# Stepwise substitutions in an antibody Fv against XisI

The Fv covered a surface of the Bacteroidota XisI protein made of loops and neighbouring parts of helices and strands. It included an aromatic loop, a highly charged loop and an acidic helical patch.

Target sequence: MAKALKYEKAIINFLNEYSQIKPYGFKNVNNQVIIDKKNQHYQLIRVGWHERKHVHYAVFHFDIIDGKIWIQQNRTDRPVVDELVELGIPEKDIVVACFTPVEMPEQAAA

Starting Fv: VH: QVQLVESGPGRVKPSQTLSLTCTVSGDSISNGGYSQNWIRQPAGKELEWIGRISHKGYTSYNPSLKSRVTISVDRSKNEFSLTLNSVTAADTAVYFCGRSFDDGSFAYWGQGTLVTVSS VL: AIQMTQSPSTLSASVGDRVTITCRASQDIDLQLAWYQQKPGKAPKLLIYDASNLESGVPTRFSGSGSGTEFTLTISSLQPDDFASYYCQQGSYYSTFGRGTKVEIK

The predicted pose of the binder on its target:
């Protein structure tokens, strides 16, 4: 479906662009983009070691659920909603799910 | 070495507009790893975040100030600016520019500039 | 808007004391918490980012802990240079600071 492919392309392009930004203060930590197209899960994670601390966490986590983009994680100050809208995604198709509890449809849990 | 320097008038009359500029050296304000911020502190009081502008020009403002504040960039000068309308004595404070990474922490601060609102 | 409740507002201590400052967020902020030191007439200085990561050049007597809604800054053995004000800050979409803790000489 052209709508779902458009949303997926926008998410992947955003994550790939962001992955080029080196994390502040971390010398041995990299951004990794993880794409599960089949189940429509898209992440950017930070992985590595800061001194003796193991670093492994999601910076961004997006899902596509029932034709909408779910922002499951945004550990940044980036205004992701505004950035997606600029890319042509209607705000009504964007769910901010990382600040307060939001009920997920059953199939998104796969 | 990244440095931030605030500039602007030290005194503004009540009901008028406060305008400040922060000049960034040692890195581009277009660097996608960072956002540019304004923070203020009235004498002897707490730090108050005013707002932020991303490398792409998207702004976020403290809801208590949103109706009066504008933050903008001048990429050719590597500067960003604060405009605060309709000032009162309560807006007297030291104003800092600050540079945040994506976790929102401010590793870079200007020295601060005192702005006094008085007739 | 996420409110940051910092305690105590003022703390009297002697050189060598262990000092603990707490900060509570009104909602889960995971690890997105920073601590700053500020001396009179100066800009704040970043001490701790991401709740527990020590900023380069900051003495190891400073440490941060916590996650979710409750966070702690600890100074293991207070030094003369540590008498200052301390602020917590969450850095999500709308950044907010705690009201500060002034650490004074006893």
């Amino acid at each position: 479906m052209a709508k779902a492919l458009k949303y997926e392309k926008a998410i992947i392009n955003f994550l790939n662009e962001y992955s080029q930004i080196k994390p502040y203060g971390f010398k041995n930590v990299n951004n990794q983009v993880i794409i599960d197209k089949k189940n429509q899960h898209y992440q950017l994670i930070r992985v590595g070691w800061h001194e003796r601390k193991h670093v492994h966490y999601a910076v961004f986590h997006f899902d596509i659920i029932d034709g909408k983009i779910w922002i499951q994680q945004n550990r940044t100050d980036r205004p992701v909603v505004d950035e997606l809208v600029e890319l042509g995604i209607p705000e009504k198709d964007i769910v901010v799910a990382c600040f307060t509890p939001v009920e997920m449809p059953e199939q998104a849990a796969a | 070495q990244v440095q931030l320097v605030e500039s602007g008038p030290g005194r503004v009359k009540p009901s008028q507009t406060l305008s400040l500029t922060c000049t960034v050296s040692g890195d581009s304000i277009s660097n996608g790893g960072y956002s540019q911020n304004w923070i203020r502190q009235p004498a002897g009081k707490e730090l108050e975040w005013i707002g932020r502008i991303s490398h792409k020009g998207y702004t976020s403002y403290n809801p208590s100030l949103k109706s009066r504040v504008t933050i903008s960039v001048d990429r050719s000068k590597n500067e960003f600016s604060l405009t605060l309308n309709s000032v009162t004595a309560a807006d007297t404070a030291v104003y800092f520019c600050g540079r945040s990474f994506d976790d929102g922490s401010f590793a870079y601060w200007g020295q601060g500039t005192l702005v006094t609102v008085s007739s | 808007a996420i409110q940051m409740t910092q305690s105590p507002s003022t703390l009297s201590a002697s050189v060598g004391d262990r000092v603990t400052i707490t900060c509570r967020a009104s909602q889960d902020i995971d690890l997105q918490l920073a601590w700053y030191q500020q001396k009179p007439g100066k800009a704040p200085k970043l001490l701790i980012y991401d709740a527990s990561n020590l900023e380069s050049g900051v003495p190891t007597r400073f440490s941060g802990s916590g996650s979710g809604t409750e966070f702690t800054l600890t100074i293991s053995s207070l030094q003369p240079d540590d008498f200052a004000s301390y602020y917590c800050q969450q850095g999500s979409y709308y950044s907010t600071f705690g009201r500060g803790t002034k650490v004074e000489i006893k």

Heavy- and light-chain residues carry the prefixes H: and L:, and target residues have none. Numbering is sequential along each chain. The aromatic loop held Y24 and F26, the charged loop ran from R75 to P79, and the acidic patch comprised D82, E83 and E86.

All structures and binding outcomes were computational estimates, and none was measured. Each step was built on, and compared with, the best design so far, called the parent.

## Step 1: L:Y49D

Framework residue L:Y49, which lay against F26 and hydrogen-bonded to the G25 backbone, was changed to aspartate. The substitution was predicted to weaken binding and was discarded. L:D49 made no lasting contact, and the L:D50–R75 salt bridge and L:N53–K53 hydrogen bond disappeared. A short, charged side chain probably could not replace a ring against the aromatic loop.

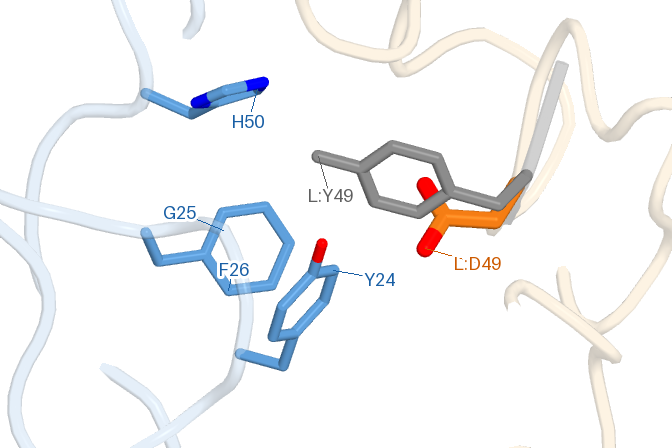
L:Y49D near Y24, G25, F26 and H50, with the old side chain gray, the new one orange and target residues blue. Each close-up shows one of several predicted models, with close polar atoms joined by dashes; the discussion ignores those that don't recur across predictions.

## Step 2: L:L31I, L:D50P and L:G91D

Each light-chain CDR received a substitution. In the parent, L:L31 grazed R75, L:D50 formed a salt bridge with it, and L:G91 just reached D77. The variant underperformed in silico and was dropped. It could not be placed reliably on the target. Removing an acid near R75 or adding one near D77 may have hurt, but neither change was isolated.

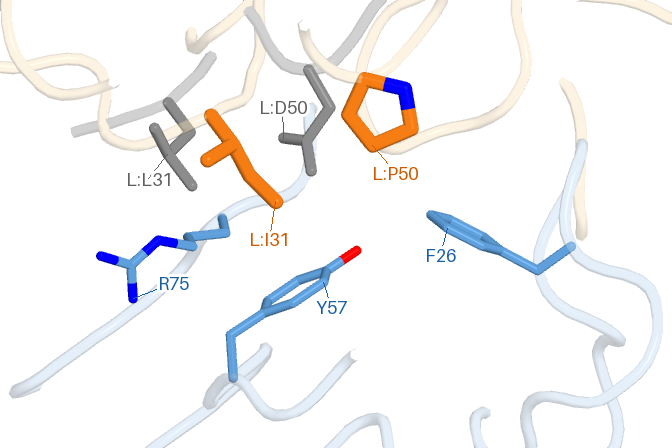
L:D50P and L:L31I with F26, Y57 and R75.

## Step 3: L:Y49F

Phenylalanine replaced L:Y49, the neighbour of F26, removing the hydroxyl that bonded to the G25 backbone. Predicted binding was essentially unchanged, and the parent stayed. L:F49 rested against G25 and F26, while L:Y93 lost contact with P79. Together with step 1, this suggested that the ring mattered more than its hydroxyl.

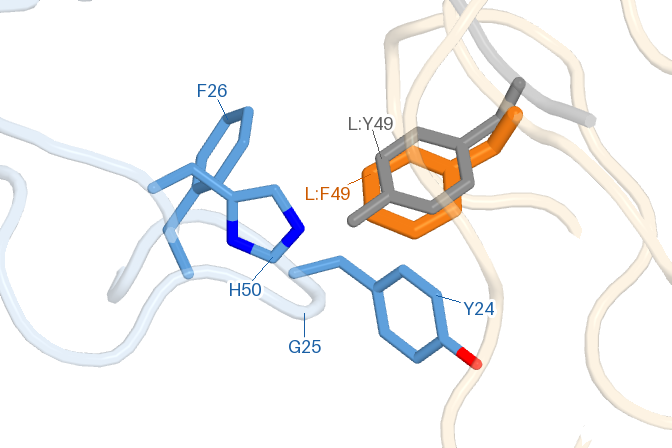
L:Y49F beside Y24, G25, F26 and H50.

## Step 4: H:S35K

H:S35 in CDR-H1, in marginal contact with D77, became lysine. The variant was inferior by the score and was not kept. H:K35 formed a salt bridge with D77 but also approached R78, and H:Y58 lost its P79 packing and its hydrogen bond to E86. Repulsion and disturbance of neighbouring contacts apparently outweighed the new ion pair.

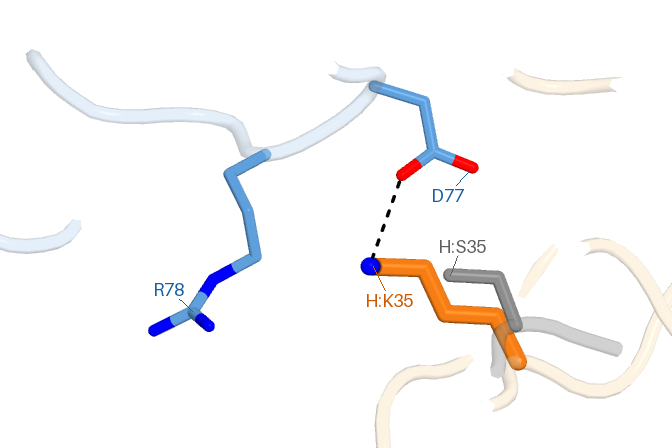
H:S35K with D77 and R78.

## Step 5: H:K56T

H:K56 in CDR-H2, which formed salt bridges with E17 and E83 while sitting near the like-charged R78, was replaced by threonine. The variant performed comparably in silico, so the parent was retained. H:T56 only brushed R78, and H:Y58 lost its packing against P79. Relief from repulsion may have offset the missing salt bridges.

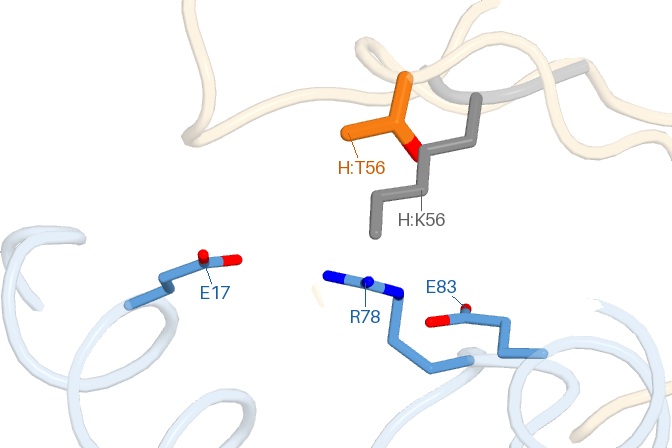
H:K56T among E17, R78 and E83.

## Step 6: H:K56H, H:Y58R and L:L31E

Histidine replaced H:K56, the partner of E17 and E83, and glutamate replaced L:L31 at the edge of R75. Arginine replaced H:Y58, which covered P79 and the acidic patch and hydrogen-bonded to E86. The combination was about level by the score and was not adopted.

H:R58 formed salt bridges with E83 and E86, while H:H56 merely grazed R78. L:E31 paired with R75, but L:D50 ceased to. The variant seemed to have exchanged ion pairs with little net benefit.

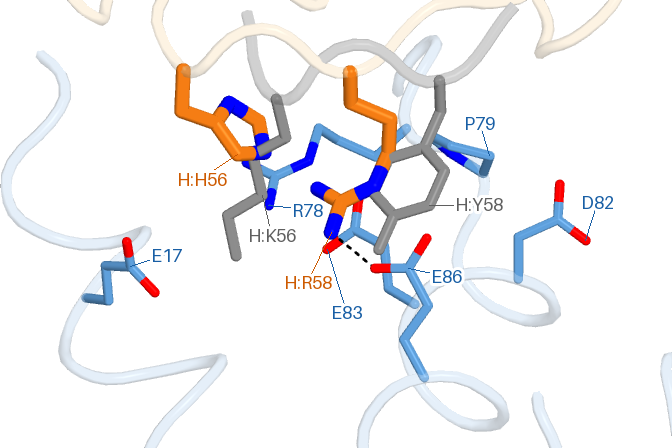
H:Y58R and H:K56H with E17, R78, P79, D82, E83 and E86.

## Step 7: H:Y108F

H:Y108 in CDR-H3, which scarcely reached Y24, became phenylalanine. Computed binding remained about the same, and the parent stood. H:F108 had no persistent target contact, consistent with a peripheral hydroxyl that contributed little.

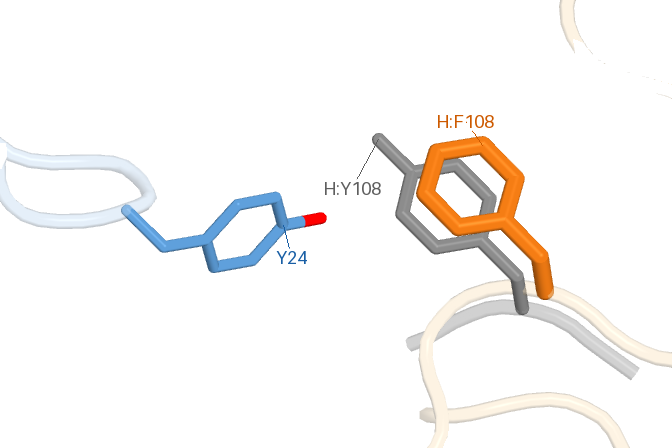
H:Y108F near Y24.

## Step 8: H:D102E

H:D102 in CDR-H3 was lengthened to glutamate. The aspartate formed a salt bridge with R46, lay against Y18 and T76, hydrogen-bonded to Y18 and shared a backbone hydrogen bond with D77. The substitution was predicted to strengthen binding, and the variant became the parent.

H:E102 kept these interactions apart from the Y18 packing. Elsewhere, L:Y49 gained contact with Y24 and L:Y93 left P79. The extra methylene may have let the carboxylate meet R46 more comfortably while the backbone stayed paired with D77.

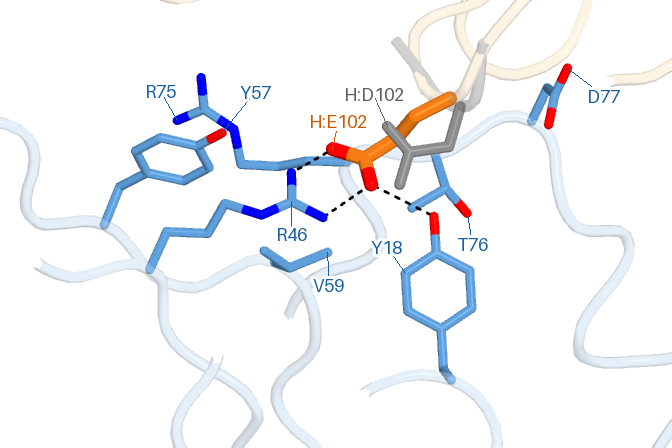
H:D102E with Y18, R46, T76, D77 and nearby target residues.

## Step 9: H:Y58F

H:Y58 in CDR-H2, which rested on P79, D82 and E83 and hydrogen-bonded to E86, became phenylalanine. The variant outperformed the parent in silico and was carried forward. H:F58 kept that packing and lay against E86 without the hydrogen bond. The ring probably suited the proline and the aliphatic parts of the acidic side chains, whereas the hydroxyl may not have repaid the cost of shedding water.

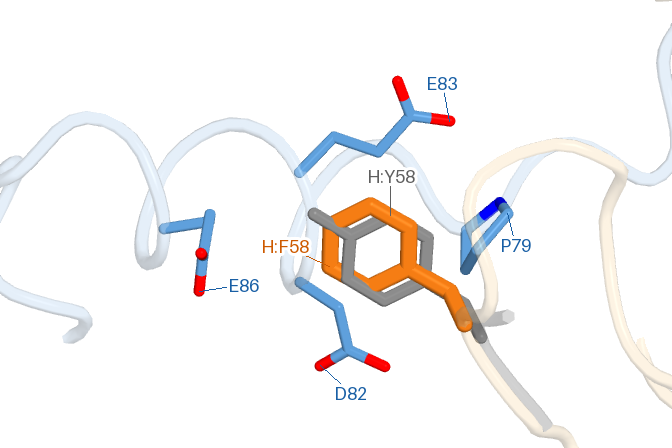
H:Y58F against P79, D82, E83 and E86.

## Step 10: L:E55Q

L:E55 in CDR-L2, which both hydrogen-bonded to Y24 and lay against it, was changed to glutamine. This was predicted to diminish binding sharply and was rejected. L:Q55 hardly reached Y24, and H:A107 also lost its packing there. A carboxylate generally accepts a hydrogen bond from tyrosine better than an amide does, so it may have held Y24 in place between the two chains.

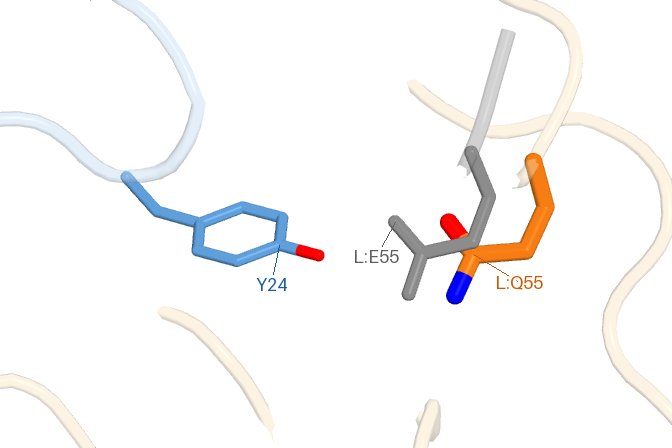
L:E55Q beside Y24.

## Step 11: H:E102D

H:E102, which engaged Y18, R46, T76 and the D77 backbone, was returned to aspartate. The reversion was inferior by the score, so glutamate stayed. H:D102 kept the same partners, and contacts even appeared between H:F101 and P23 and from L:L31 and L:D50 to R75. The contacts did not explain the result, although it agreed with step 8.

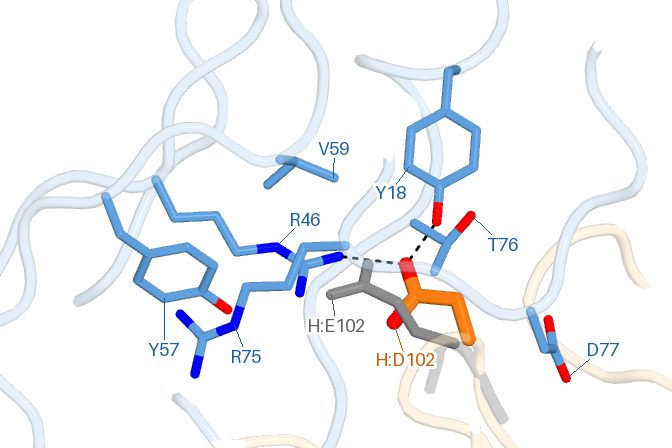
H:E102D with Y18, R46, T76, D77 and nearby target residues.

## Step 12: H:Y34D, H:R52E and H:F58S

Acidic residues replaced H:Y34, by now only skimming Y24, and H:R52, the salt-bridge partner of D77. Serine replaced H:F58 over P79 and the acidic patch. The variant underperformed severely in silico and was discarded. No dependable model of the complex emerged. Charge reversal opposite D77 and loss of the H:F58 ring were plausible causes, but the effects could not be separated.

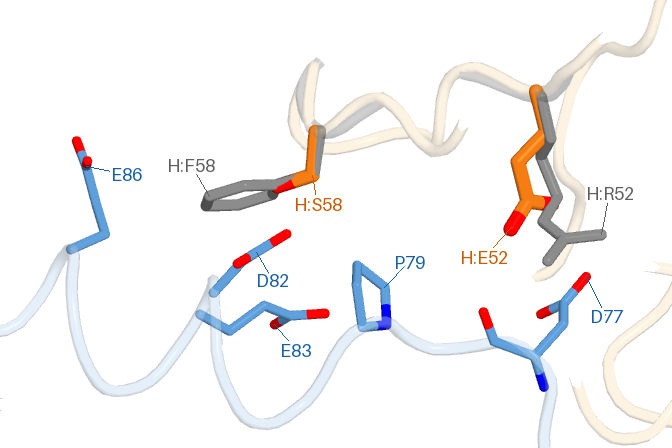
H:F58S and H:R52E laid onto the parent's pose, with D77, P79, D82, E83 and E86.

## Step 13: H:G32W

H:G32 in CDR-H1, which lightly touched I21, became tryptophan. The substitution was predicted to weaken binding greatly and was dropped. H:W32 lay against E17 and I21, and L:Y93 regained P79, but H:A107 and L:E55 both lost their packing against Y24. The bulky indole may have gained local contact by shifting the Fv's fit around Y24.

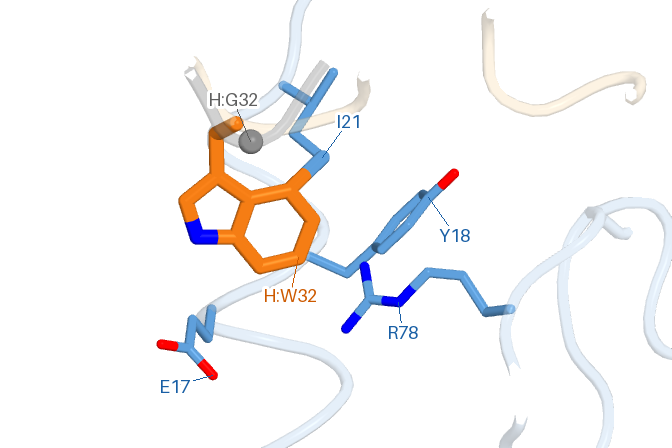
H:G32W with E17, Y18, I21 and R78.

## Step 14: H:F58Y, H:T59H and L:E55L

H:F58, lying over P79 and the acidic patch, reverted to tyrosine, and H:T59, which had no stable contact, became histidine. Leucine replaced L:E55, the hydrogen-bond partner of Y24. The variant was far inferior by the score, and the parent remained.

H:Y58 covered only E83 and E86, H:H59 grazed P79, and L:L55 scarcely met Y24. H:A107 again lost Y24, and new light-chain contacts with T76, F99 and T100 did not compensate. Steps 9 and 10 suggested that both the restored hydroxyl and the missing carboxylate contributed.

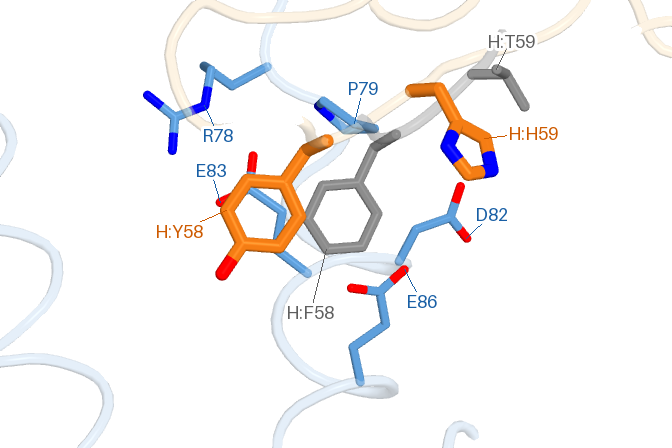
H:F58Y and H:T59H with R78, P79, D82, E83 and E86.

## Step 15: L:Y49H

L:Y49, which in this parent rested against Y24, was changed to histidine. The substitution was predicted to diminish binding markedly and was not kept. L:H49 still touched Y24, but the H:A107–Y24 contact vanished. The smaller, more polar ring probably supported the aromatic loop less well than a six-membered one, in keeping with steps 1 and 3.

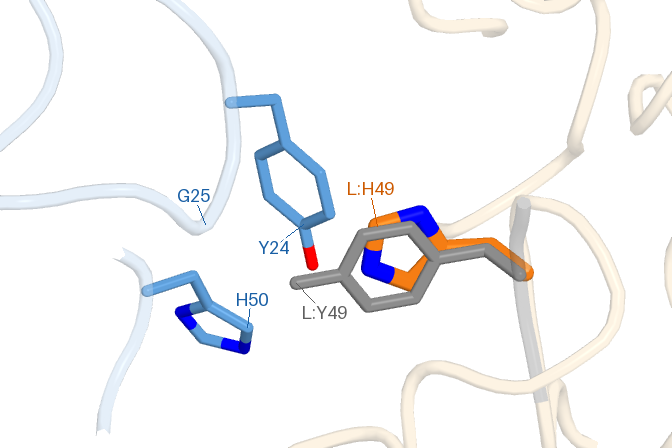
L:Y49H near Y24, G25 and H50.

## Step 16: H:G32P, H:G33A and L:L31T

H:G32 and H:G33, both at the fringe of I21, became proline and alanine. L:L31, now without a consistent contact, became threonine. The combination was predicted to boost binding and became the parent.

H:P32 settled against I21, while H:A33 remained marginal. L:T31 hydrogen-bonded to R75, the L:D50–R75 salt bridge returned, and H:S54 met P79, although H:E102 lost its Y18 hydrogen bond and T76 packing. Replacing the glycines may have stiffened CDR-H1 without the bulk of tryptophan, and threonine may have helped position R75. No substitution could be credited alone.

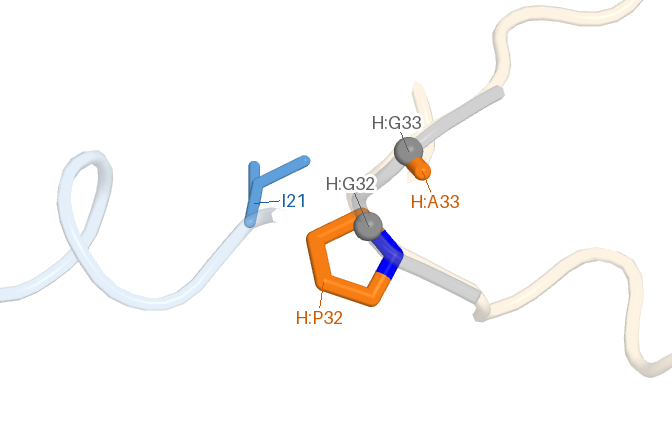
H:G32P and H:G33A beside I21.

## Step 17: H:S35D, H:F58L and L:Y93F

Aspartate replaced H:S35 at the edge of D77, leucine replaced H:F58 over P79 and the acidic patch, and phenylalanine replaced L:Y93, which now lay against F99. The variant underperformed in silico and was set aside.

H:L58 and L:F93 preserved their predecessors' packing, but H:D35 placed a negative charge near D77. Surrounding contacts rearranged: H:P32 and H:R52 gained hydrogen bonds to the charged loop, while H:S54 and H:H55 lost their packing against it. Repulsion from D77 was a likely cause, though it was not tested separately.

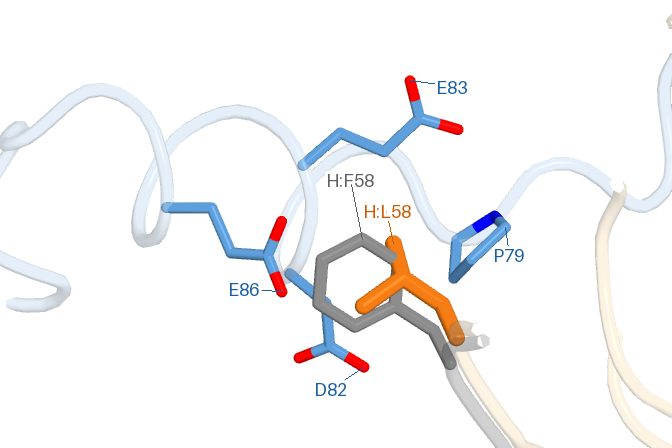
H:F58L against P79, D82, E83 and E86.

## Step 18: L:Y93K

L:Y93 in CDR-L3, in contact with F99, was changed to lysine. Predicted binding was about the same, and the parent was kept. L:K93 found no stable partner, while H:E102 gained contact with Y24. The ring against F99 therefore appeared dispensable, unless the new contact masked its loss.

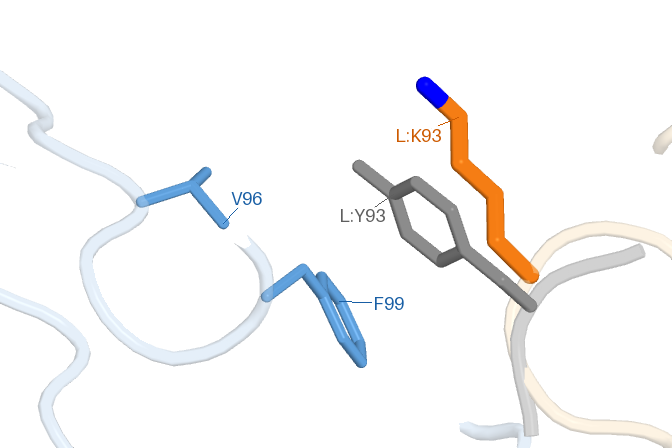
L:Y93K with V96 and F99.

## Final design: H:G32P, H:G33A, H:Y58F, H:D102E and L:L31T

The best design came from step 16 and included the substitutions from steps 8 and 9. It was far superior to the starting Fv by the score, and its interface was predicted with confidence.

Final Fv: VH: QVQLVESGPGRVKPSQTLSLTCTVSGDSISNPAYSQNWIRQPAGKELEWIGRISHKGFTSYNPSLKSRVTISVDRSKNEFSLTLNSVTAADTAVYFCGRSFEDGSFAYWGQGTLVTVSS VL: AIQMTQSPSTLSASVGDRVTITCRASQDIDTQLAWYQQKPGKAPKLLIYDASNLESGVPTRFSGSGSGTEFTLTISSLQPDDFASYYCQQGSYYSTFGRGTKVEIK

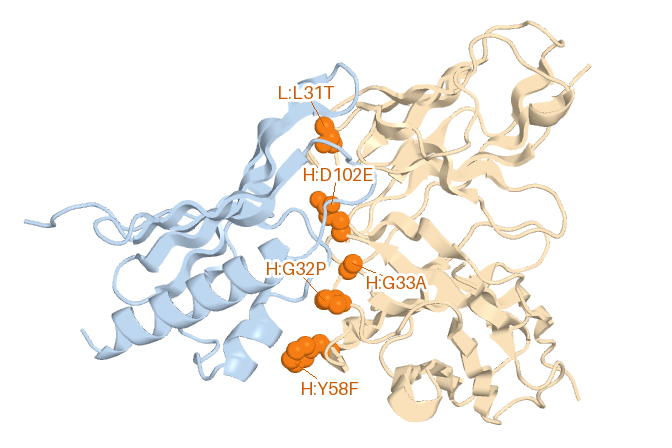
The whole final complex, with the target pale blue, the Fv pale orange and side chains that differ from the start as orange spheres.

## What the predictions favored

At the aromatic loop, the predictions favored enclosing Y24 with L:E55, L:Y49, H:F101 and H:A107. Glutamate was preferred at L:55, and a six-membered aromatic ring at L:49. Every large predicted loss that still yielded a reliable structure involved H:A107 losing its packing against Y24.

Around the charged loop, they favored complementary polar groups. Glutamate was preferred over aspartate at H:102, where it linked R46 and the D77 backbone. The best design also met D77 with H:R52 and H:S100, and R75 with L:D30, L:T31, L:Q32 and L:D50, although none of these was tested alone. Nonpolar packing suited the flanks, with phenylalanine at H:58 over P79 and the acidic patch and, as part of a combined change, proline at H:32 against I21.

H:56, H:108 and L:93 tolerated the substitutions tried. The predictions disfavored neutralizing L:E55, placing aspartate or histidine at L:49, and adding tryptophan's bulk at H:32. They also argued against lysine, and probably aspartate, at H:35, where the adjacent D77 and R78 could repel either charge. A new salt bridge or added packing was not enough by itself, and the favored designs kept their hold on both Y24 and the charged loop.